Nanobody design against a RepB family replication initiator

The target was a RepB family plasmid replication initiator protein from Sphingobacterium.

Target sequence: MRNNFKVFKRVYKHRCQPLEMQFLYRMILQHTSNGLSPEEVSFLMGKALDFISKVESFKIKTILAIDYYIFCRVLEVGSIHAMLPLGMNLSKQKYAYELHVNTLAEEVIYHLYRLSIEEGVQEIEFKIMDIRHNFDPNEPSTLNELRKVKRIIEAQVGTGYFNKNRSPYEIHKLVCMILDTYVKPKNLMKILEDLLNRSDELKLIRKESKYGFVYLSKSYEG

Starting nanobody, numbered sequentially along the chain: QVQLQESGGGLVQAGGSLRLSCAASGNIYSDDLMGWYRQAPGKERELVAGISGDGSTYYADSVKGRFTISRDNAKNTVYLQMNSLKPEDTAVYYCAVLSSSSGYINDGTTYWGQGTQVTVSS

Here is the predicted structure of the unmutated complex.
């Protein structure tokens, strides 16, 4: 195996109330515990692929309630309690925070530090370890899985499944159901991207809808 | 909100015929895609036949010329006429209704029946 994995650390800085960091904590926890990258979650949400990474780097300052809802739906969060810090007494003061993201060969480590007014003092708010076995997430588990997904999607073009708008999450659920196993969203992402770039009757288009990107056959344009 | 009831499966000799029915109840729209999937032991589920709201049909290559899908919109029922059955057609057959998403997450929920066993003896 040729090792092209980069080991690096990124530090993101943000000044906000603790409540905002409680939402960030829960979002990071949910996608890491589901074994999904920020890119894969963004895809399922029908957002630009860097949407979640922009949230986690504080480039997106405000998360809309509808986006938080969609996040919960695509990750199939079973209880709203898992996503809301309703029972916590939280300070309304703003603090300086640093999110340290260490990308290692087999894991990604998230440390959130709150910086005190006292010089040199950092308090750990949370630590999350995303343990990943050392694979390229875009590489299919096997060539067989990618081929199976391709066959399914192309057959669905033939049935007229894409004569109506289909969200990435909806398509992913169908593929997982047909194969009776969890399919890595990156395998579906690869196949859909290939179909966007075709010039024959198998071509799909991606269109922005009210709640995110959807896919449909070119002949059924909106 | 959609419930599917399959019927018509059973044991049949090679060369024989069976007719599967799937009655759908609940919020069914005439333009929803309906279809039949099958899964043999140790194999992946595969699409057998589909019929769109506009009446267009799809068949897997392995069943073309032998199977016919049809729907009765007044009864919300889809049928699969299976002729010239072969032992390799042995599987659990599942009815499905594939609703569209209208830009809302989960509006396009896919509904599955419980399945009906078809066994073709040689």
């Amino acid at each position: 195996m040729r090792n092209n994995f980069k080991v690096f650390k990124r530090v993101y800085k943000h000044r906000c109330q603790p409540l905002e960091m409680q939402f960030l904590y829960r979002m990071i926890l949910q996608h890491t515990s589901n074994g999904l990258s920020p890119e894969e979650v963004s895809f399922l949400m029908g957002k630009a692929l860097d949407f979640i990474s922009k949230v986690e780097s504080f480039k997106i300052k405000t998360i809309l309630a509808i986006d938080y809802y969609i996040f919960c739906r695509v990750l199939e969060v079973g209880s709203i309690h898992a996503m809301l810090p309703l029972g916590m007494n939280l300070s309304k003061q703003k603090y300086a925070y640093e999110l340290h993201v260490n990308t290692l060969a087999e894991e990604v480590i998230y440390h959130l530090y709150r910086l005190s007014i006292e010089e040199g003092v950092q308090e750990i708010e949370f630590k999350i370890m995303d343990i990943r076995h050392n694979f390229d997430p875009n590489e299919p588990s096997t060539l067989n899985e990618l081929r199976k997904v391709k066959r399914i999607i192309e057959a669905q073009v033939g049935t007229g499944y894409f004569n109506k708008n289909r969200s990435p999450y909806e398509i992913h659920k169908l593929v997982c159901m047909i194969l009776d196993t969890y399919v890595k969203p990156k395998n579906l992402m690869k196949i859909l991207e290939d179909l966007l770039n075709r010039s024959d009757e198998l071509k799909l288009i991606r269109k922005e809808s009210k709640y995110g990107f959807v896919y449909l056959s070119k002949s059924y344009e909106g | 909100q959609v419930q599917l009831q399959e019927s018509g499966g059973g044991l049949v000799q090679a060369g024989g015929s069976l007719r599967l029915s799937c009655a759908a109840s609940g919020n069914i729209y005439s333009d929803d895609l309906m279809g039949w999937y099958r899964q043999a032991p140790g194999k992946e589920r595969e699409l057998v036949a589909g019929i769109s709201g506009d009446g267009s049909t799809y068949y897997a290559d392995s069943v073309k010329g032998r199977f016919t899908i049809s729907r009765d919109n007044a009864k919300n029922t889809v049928y699969l006429q299976m002729n010239s059955l072969k032992p390799e057609d042995t599987a659990v057959y599942y009815c499905a209704v594939l609703s569209s998403s209208s830009g809302y997450i989960n509006d396009g929920t896919t509904y599955w029946g419980q399945g009906t066993q078809v066994t073709v003896s040689s």

However plausible they look, all structures and binding effects here were computed, not measured.

1. The CDR3 substitutions L98Y, S101Y and G108R scored far below the starting design, which remained the reference. L98 had rested against target Y161, while S101 and G108 only grazed the surface around target E170. The variant could not be placed reliably. All three side chains grew, so crowding was a possible cause.

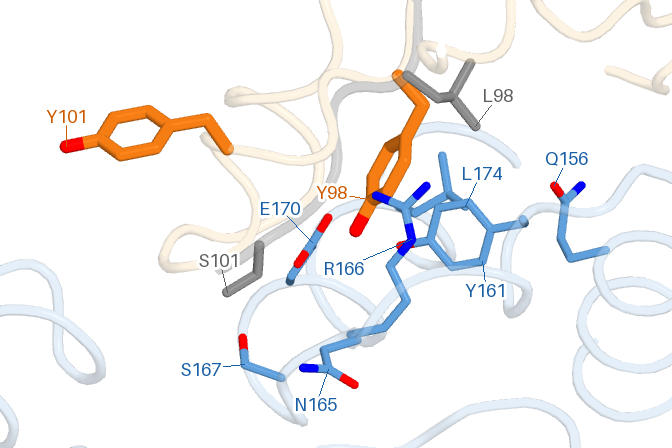
L98Y and S101Y overlaid on the reference pose near target Y161, R166 and E170, with old side chains gray, new ones orange and target residues blue. The close-ups each come from a single predicted structure, whose polar contacts are dashed; the text follows the consensus of the predictions, so the two can differ.

2. Y58L, in CDR2, was predicted to be very damaging. The tyrosine had lain against target G158 and T159, and with leucine no dependable binding mode emerged. As the only change, it suggested that a flat ring suited this glycine-containing patch better than a shorter, branched side chain.

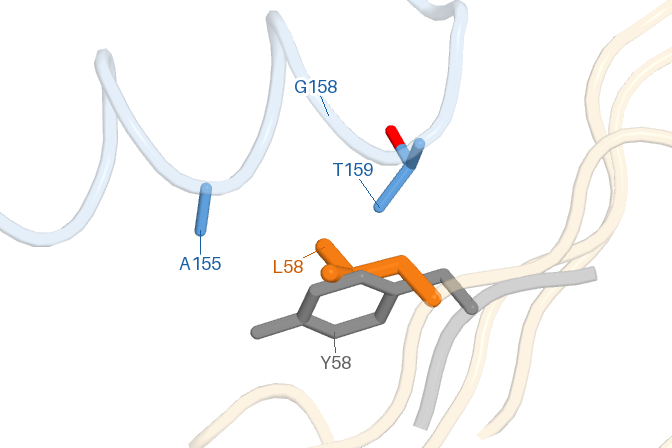
Y58L beside target A155, G158 and T159.

3. With S101N, G103N and G108R in CDR3, the nanobody ranked much lower and had no convincing position on the target. The old residues had made only light contact, G103 with target Y211 and the other two around target E170. Replacing two glycines may have restricted the loop's shape or added bulk that did not fit.

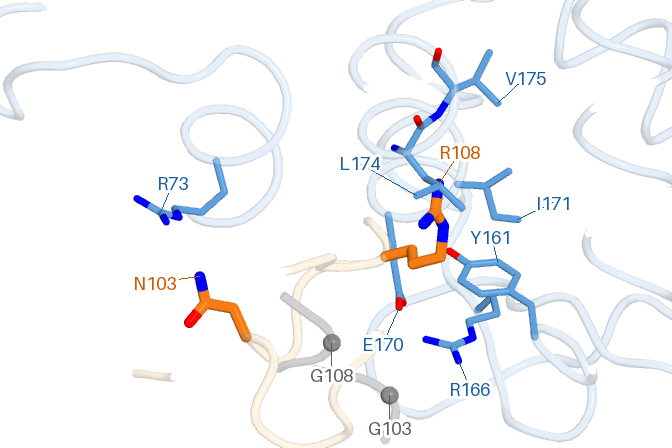
G108R and G103N overlaid on the reference pose, with target R73, R166, E170 and L174.

4. Combining S99L, S100E and I105V in CDR3 was predicted to weaken binding greatly. The S99 backbone had hydrogen-bonded to target R166, S100 had touched target K164, and I105 had nestled against target I70 and Y169. Valine offered less hydrophobic surface, but without a trustworthy complex the loss could not be traced to one substitution.

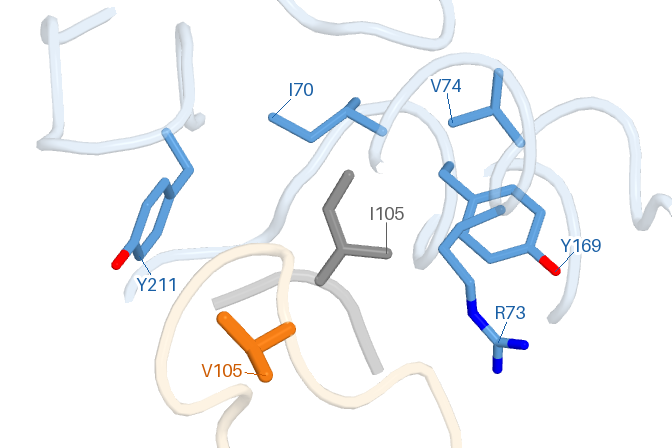
I105V overlaid on the reference pose near target I70, R73 and Y169.

5. T110F, late in CDR3, scored above the reference and was carried forward. Threonine had only brushed target L174, whereas phenylalanine packed against target L174, M177 and I178. Covering this hydrophobic helical patch was the likely benefit. The pose also shifted, adding salt bridges from binder E44 to target R147 and from binder D107 to target R73, while some packing was lost, including that of binder L33 on target T159.

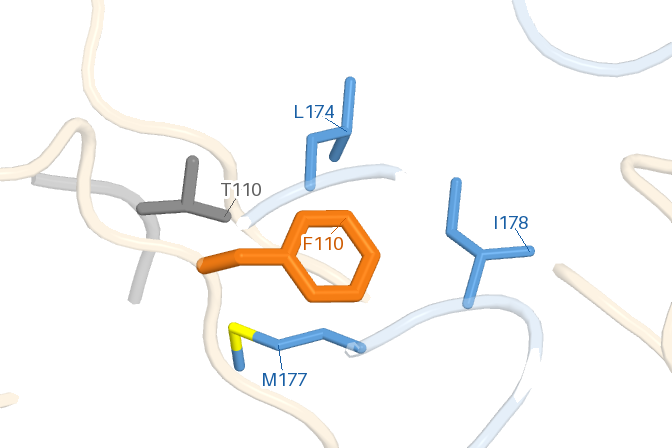
T110F beside target L174, M177 and I178.

6. L33M in CDR1, with S100N and F110Y in CDR3, was predicted to be very harmful. L33 had contacted target Y161, S100 had skimmed target K164 and R166, and F110 had covered the hydrophobic patch. Burying a tyrosine hydroxyl there might have been costly, but the modelled complex was too uncertain to separate the three effects.

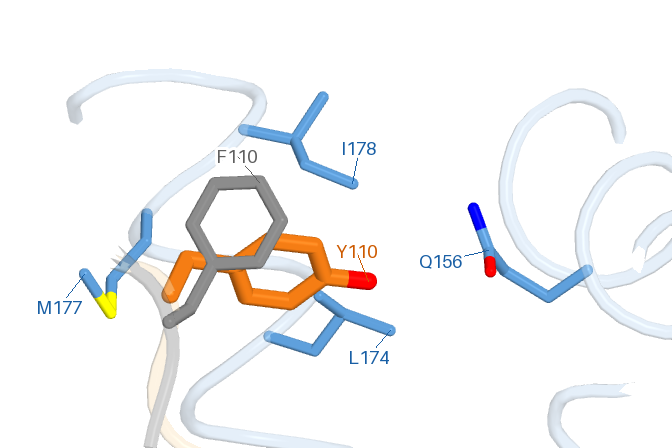
F110Y overlaid on the reference pose near target L174, M177 and I178.

7. The CDR3 pair S100N and G108P was predicted to bind more tightly and became part of the reference. Where serine had made little contact, N100 hydrogen-bonded to target R166, packed against target K164 and bonded to it through the backbone. G108 had scarcely reached target E170, while P108 sat against target K173 and L174 and may have stiffened the loop. Either substitution could have supplied the gain. S100N now looked a less likely cause of the loss in step 6.

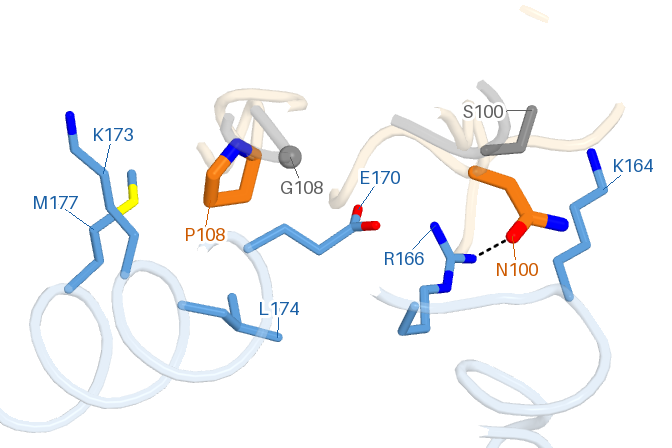
S100N and G108P with target K164, R166, K173 and L174.

8. L33S, Y58K and Y104F, one in each CDR, together ranked far lower. L33 had leaned on target Y161, and Y58 on target A155, G158 and T159. Y104 had lain among target I70, S167, Y211, G212 and V214, hydrogen-bonding to the backbone of target M45 and G46. No reliable complex remained, and the loss of the leucine, the CDR2 ring or the Y104 hydroxyl could each have contributed.

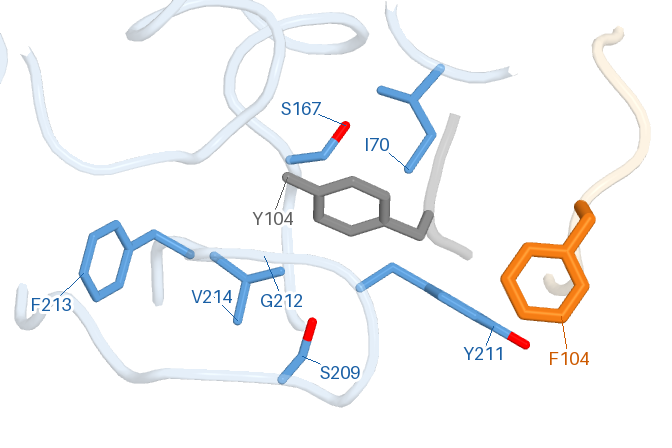
Y104F overlaid on the reference pose near target I70, S167, Y211 and V214.

9. S52G in CDR2, with S101K and I105L in CDR3, was predicted to be helpful, and all three were kept. L105 retained the packing on target I70 and Y169 and traded packing on target R73 for a backbone hydrogen bond to it. G52 still only grazed target T159, and K101 preserved the backbone bond to target R166. Elsewhere, binder Y104 gained a bond to the target Y211 backbone, while binder Y37 lost one to target Q156. These mixed changes did not clearly explain the gain.

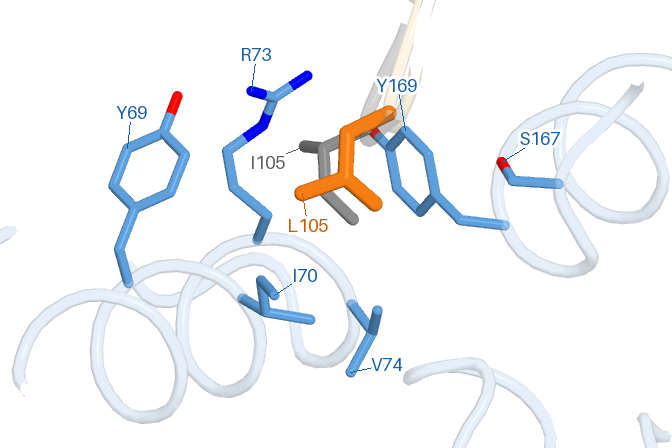
I105L beside target I70, R73 and Y169.

10. G52P in CDR2 and Y104K in CDR3 scored far below the new reference, with no credible docking. G52 had contributed little contact, but Y104 had filled the site between target I70 and Y211. Lysine may have been a poor match for that largely nonpolar site near target R73, and proline may have distorted CDR2.

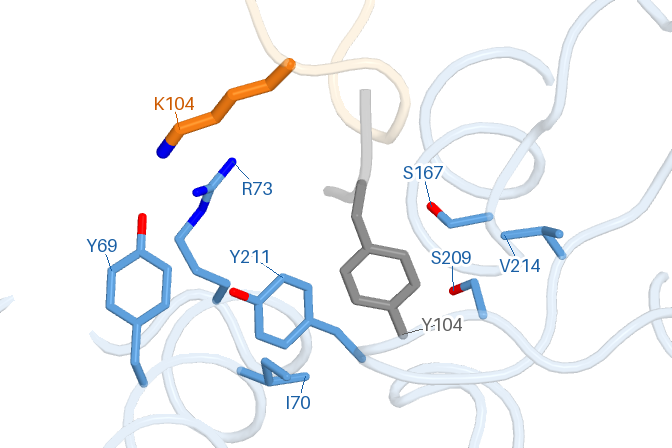
Y104K overlaid on the reference pose near target I70, R73 and Y211.

11. A variant carrying G52V, Y104K and P108R was predicted to bind much more weakly. Besides enlarging position 52 and replacing the well-packed tyrosine, it removed a proline that had touched target E170, K173, L174 and M177. Its placement was uncertain, but new positive charges near target R73 and K173 were plausible liabilities.

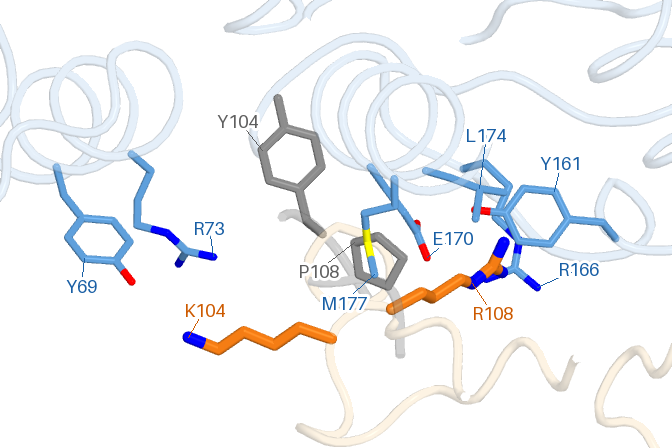
Y104K and P108R overlaid on the reference pose, with target R73, E170, L174 and M177.

12. I51L and S56Q in CDR2, with Y104L in CDR3, were predicted to be tolerated, ranking about level with the reference, which stayed unchanged. L104 kept the packing on target I70 and Y211 and made a backbone hydrogen bond to target S167, but lost the tyrosine's bonds to the target M45 and Y211 backbone. Unlike the lightly touching serine, Q56 hydrogen-bonded to target N163 and the backbone of target V157 and G158. Position 51 remained marginal. Gains at 56, and new framework salt bridges to target R151, may have offset losses at 104.

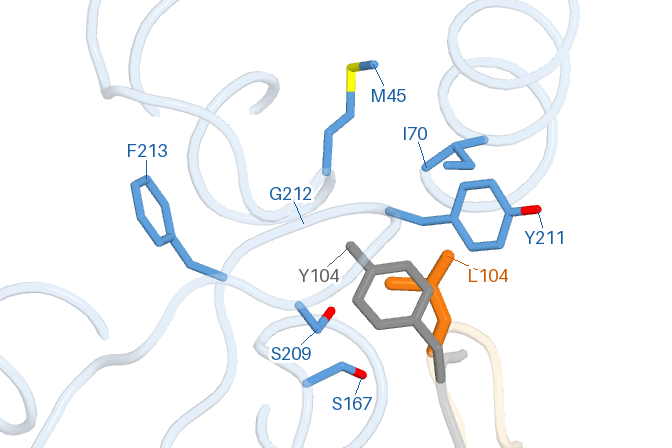
Y104L with target M45, I70, S167 and Y211.

13. N100F, Y104R and P108R, all in CDR3, were predicted to be highly damaging. They replaced the asparagine bonded to target R166 and two extensively packed residues, and the binding mode became indeterminate. Lost contacts and arginines near the target's basic residues were both reasonable explanations.

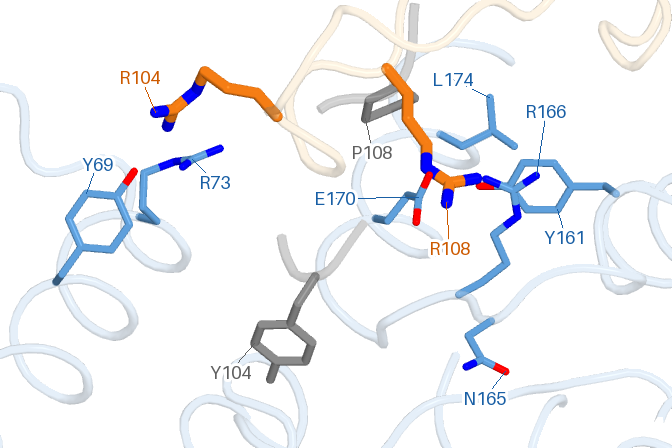
Y104R and P108R overlaid on the reference pose, with target R73, R166, E170 and L174.

14. Pairing I51L in CDR2 with L105D in CDR3 ranked far lower and gave no dependable complex. I51 had hardly touched target T159, and its substitution had been part of the tolerated set in step 12. Suspicion therefore fell on L105D, which put a short, charged side chain where leucine had covered target I70 and Y169.

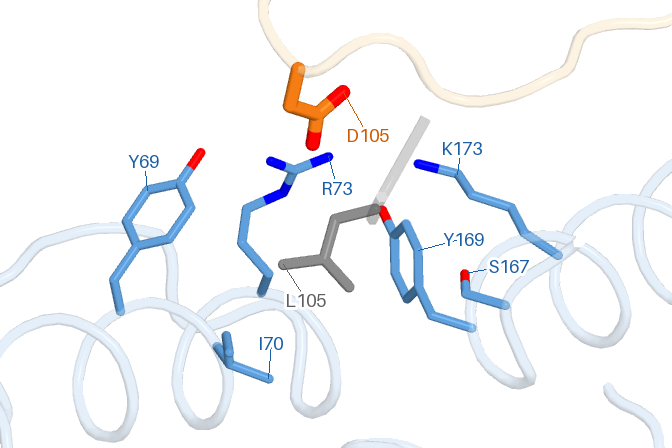
L105D overlaid on the reference pose near target I70, R73 and Y169.

15. S56L in CDR2, with N100E and P108M in CDR3, scored far below the reference. E100 formed a salt bridge with target R166, but gave up the asparagine's contacts with target K164 and sat near the like charge of target E170. Binder K101 also lost its backbone bond to target R166. M108 packed against the same residues as proline, and L56 touched the target only lightly. The disturbance around position 100 seemed the likeliest cause, though lost proline rigidity could also have mattered.

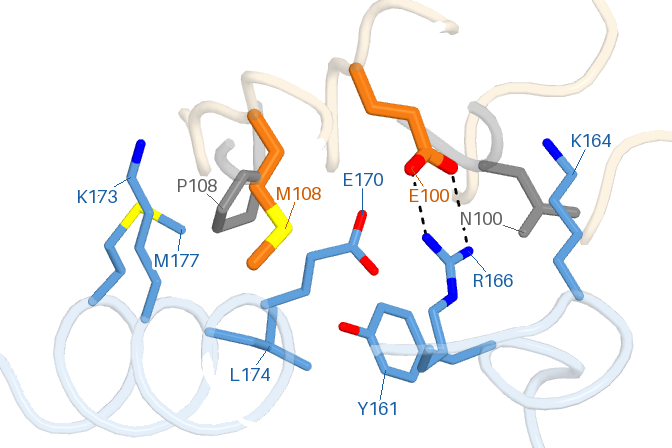
P108M and N100E with target K164, R166, E170 and K173.

16. N106G and P108R, in CDR3, were predicted to be strongly harmful, and the nanobody could not be positioned with confidence. N106 had hydrogen-bonded to target E170, and P108 had packed along the same helix. Every variant with R108 had fared badly, suggesting a poor fit, although arginine was never tested alone.

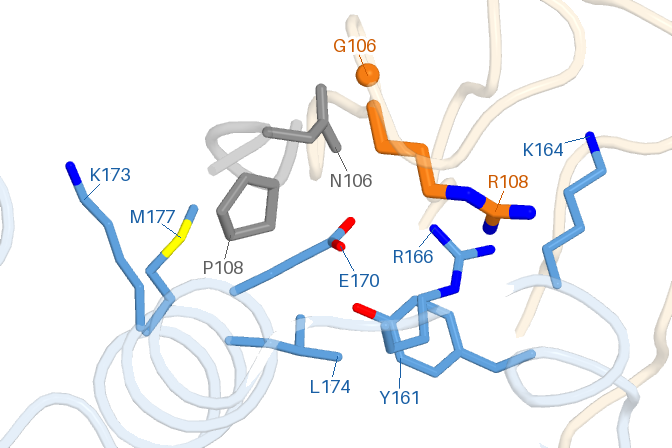
P108R and N106G overlaid on the reference pose near target E170, K173, L174 and M177.

The best design was the reference from step 9, carrying S52G, S100N, S101K, I105L, G108P and T110F. It ranked far higher than the start, and its interface was predicted with confidence.

Final sequence: QVQLQESGGGLVQAGGSLRLSCAASGNIYSDDLMGWYRQAPGKERELVAGIGGDGSTYYADSVKGRFTISRDNAKNTVYLQMNSLKPEDTAVYYCAVLSNKSGYLNDPTFYWGQGTQVTVSS

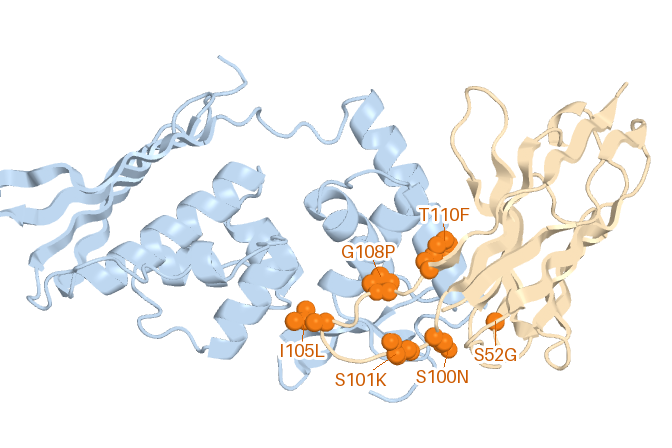
The final complex, with the target pale blue, the binder pale orange and side chains that differ from the start as orange spheres.

The predictions favored an interface carried mainly by CDR3. The clearest single gain came from phenylalanine at binder 110, facing the hydrophobic patch around target I178. In combinations, they favored a neutral hydrogen-bonding asparagine at 100 for target K164 and R166, proline at 108 against the target helix from E170 to M177, and leucine at 105 on target I70 and Y169. Binder 104 appeared to need hydrophobic bulk for target I70 and Y211, with leucine tolerated in place of tyrosine alongside CDR2 changes. Binder N106 paired with target E170, and binder D107 with target R73 and K173. Outside CDR3, the predictions favored keeping the ring of binder Y58, while binder L33 stayed on target Y161.

The choices to avoid in the binder were leucine at 58, positive charges at 104 or 108, and acidic residues at 100 or 105. Only the first was tested in isolation, so the others remained inferences from combined substitutions.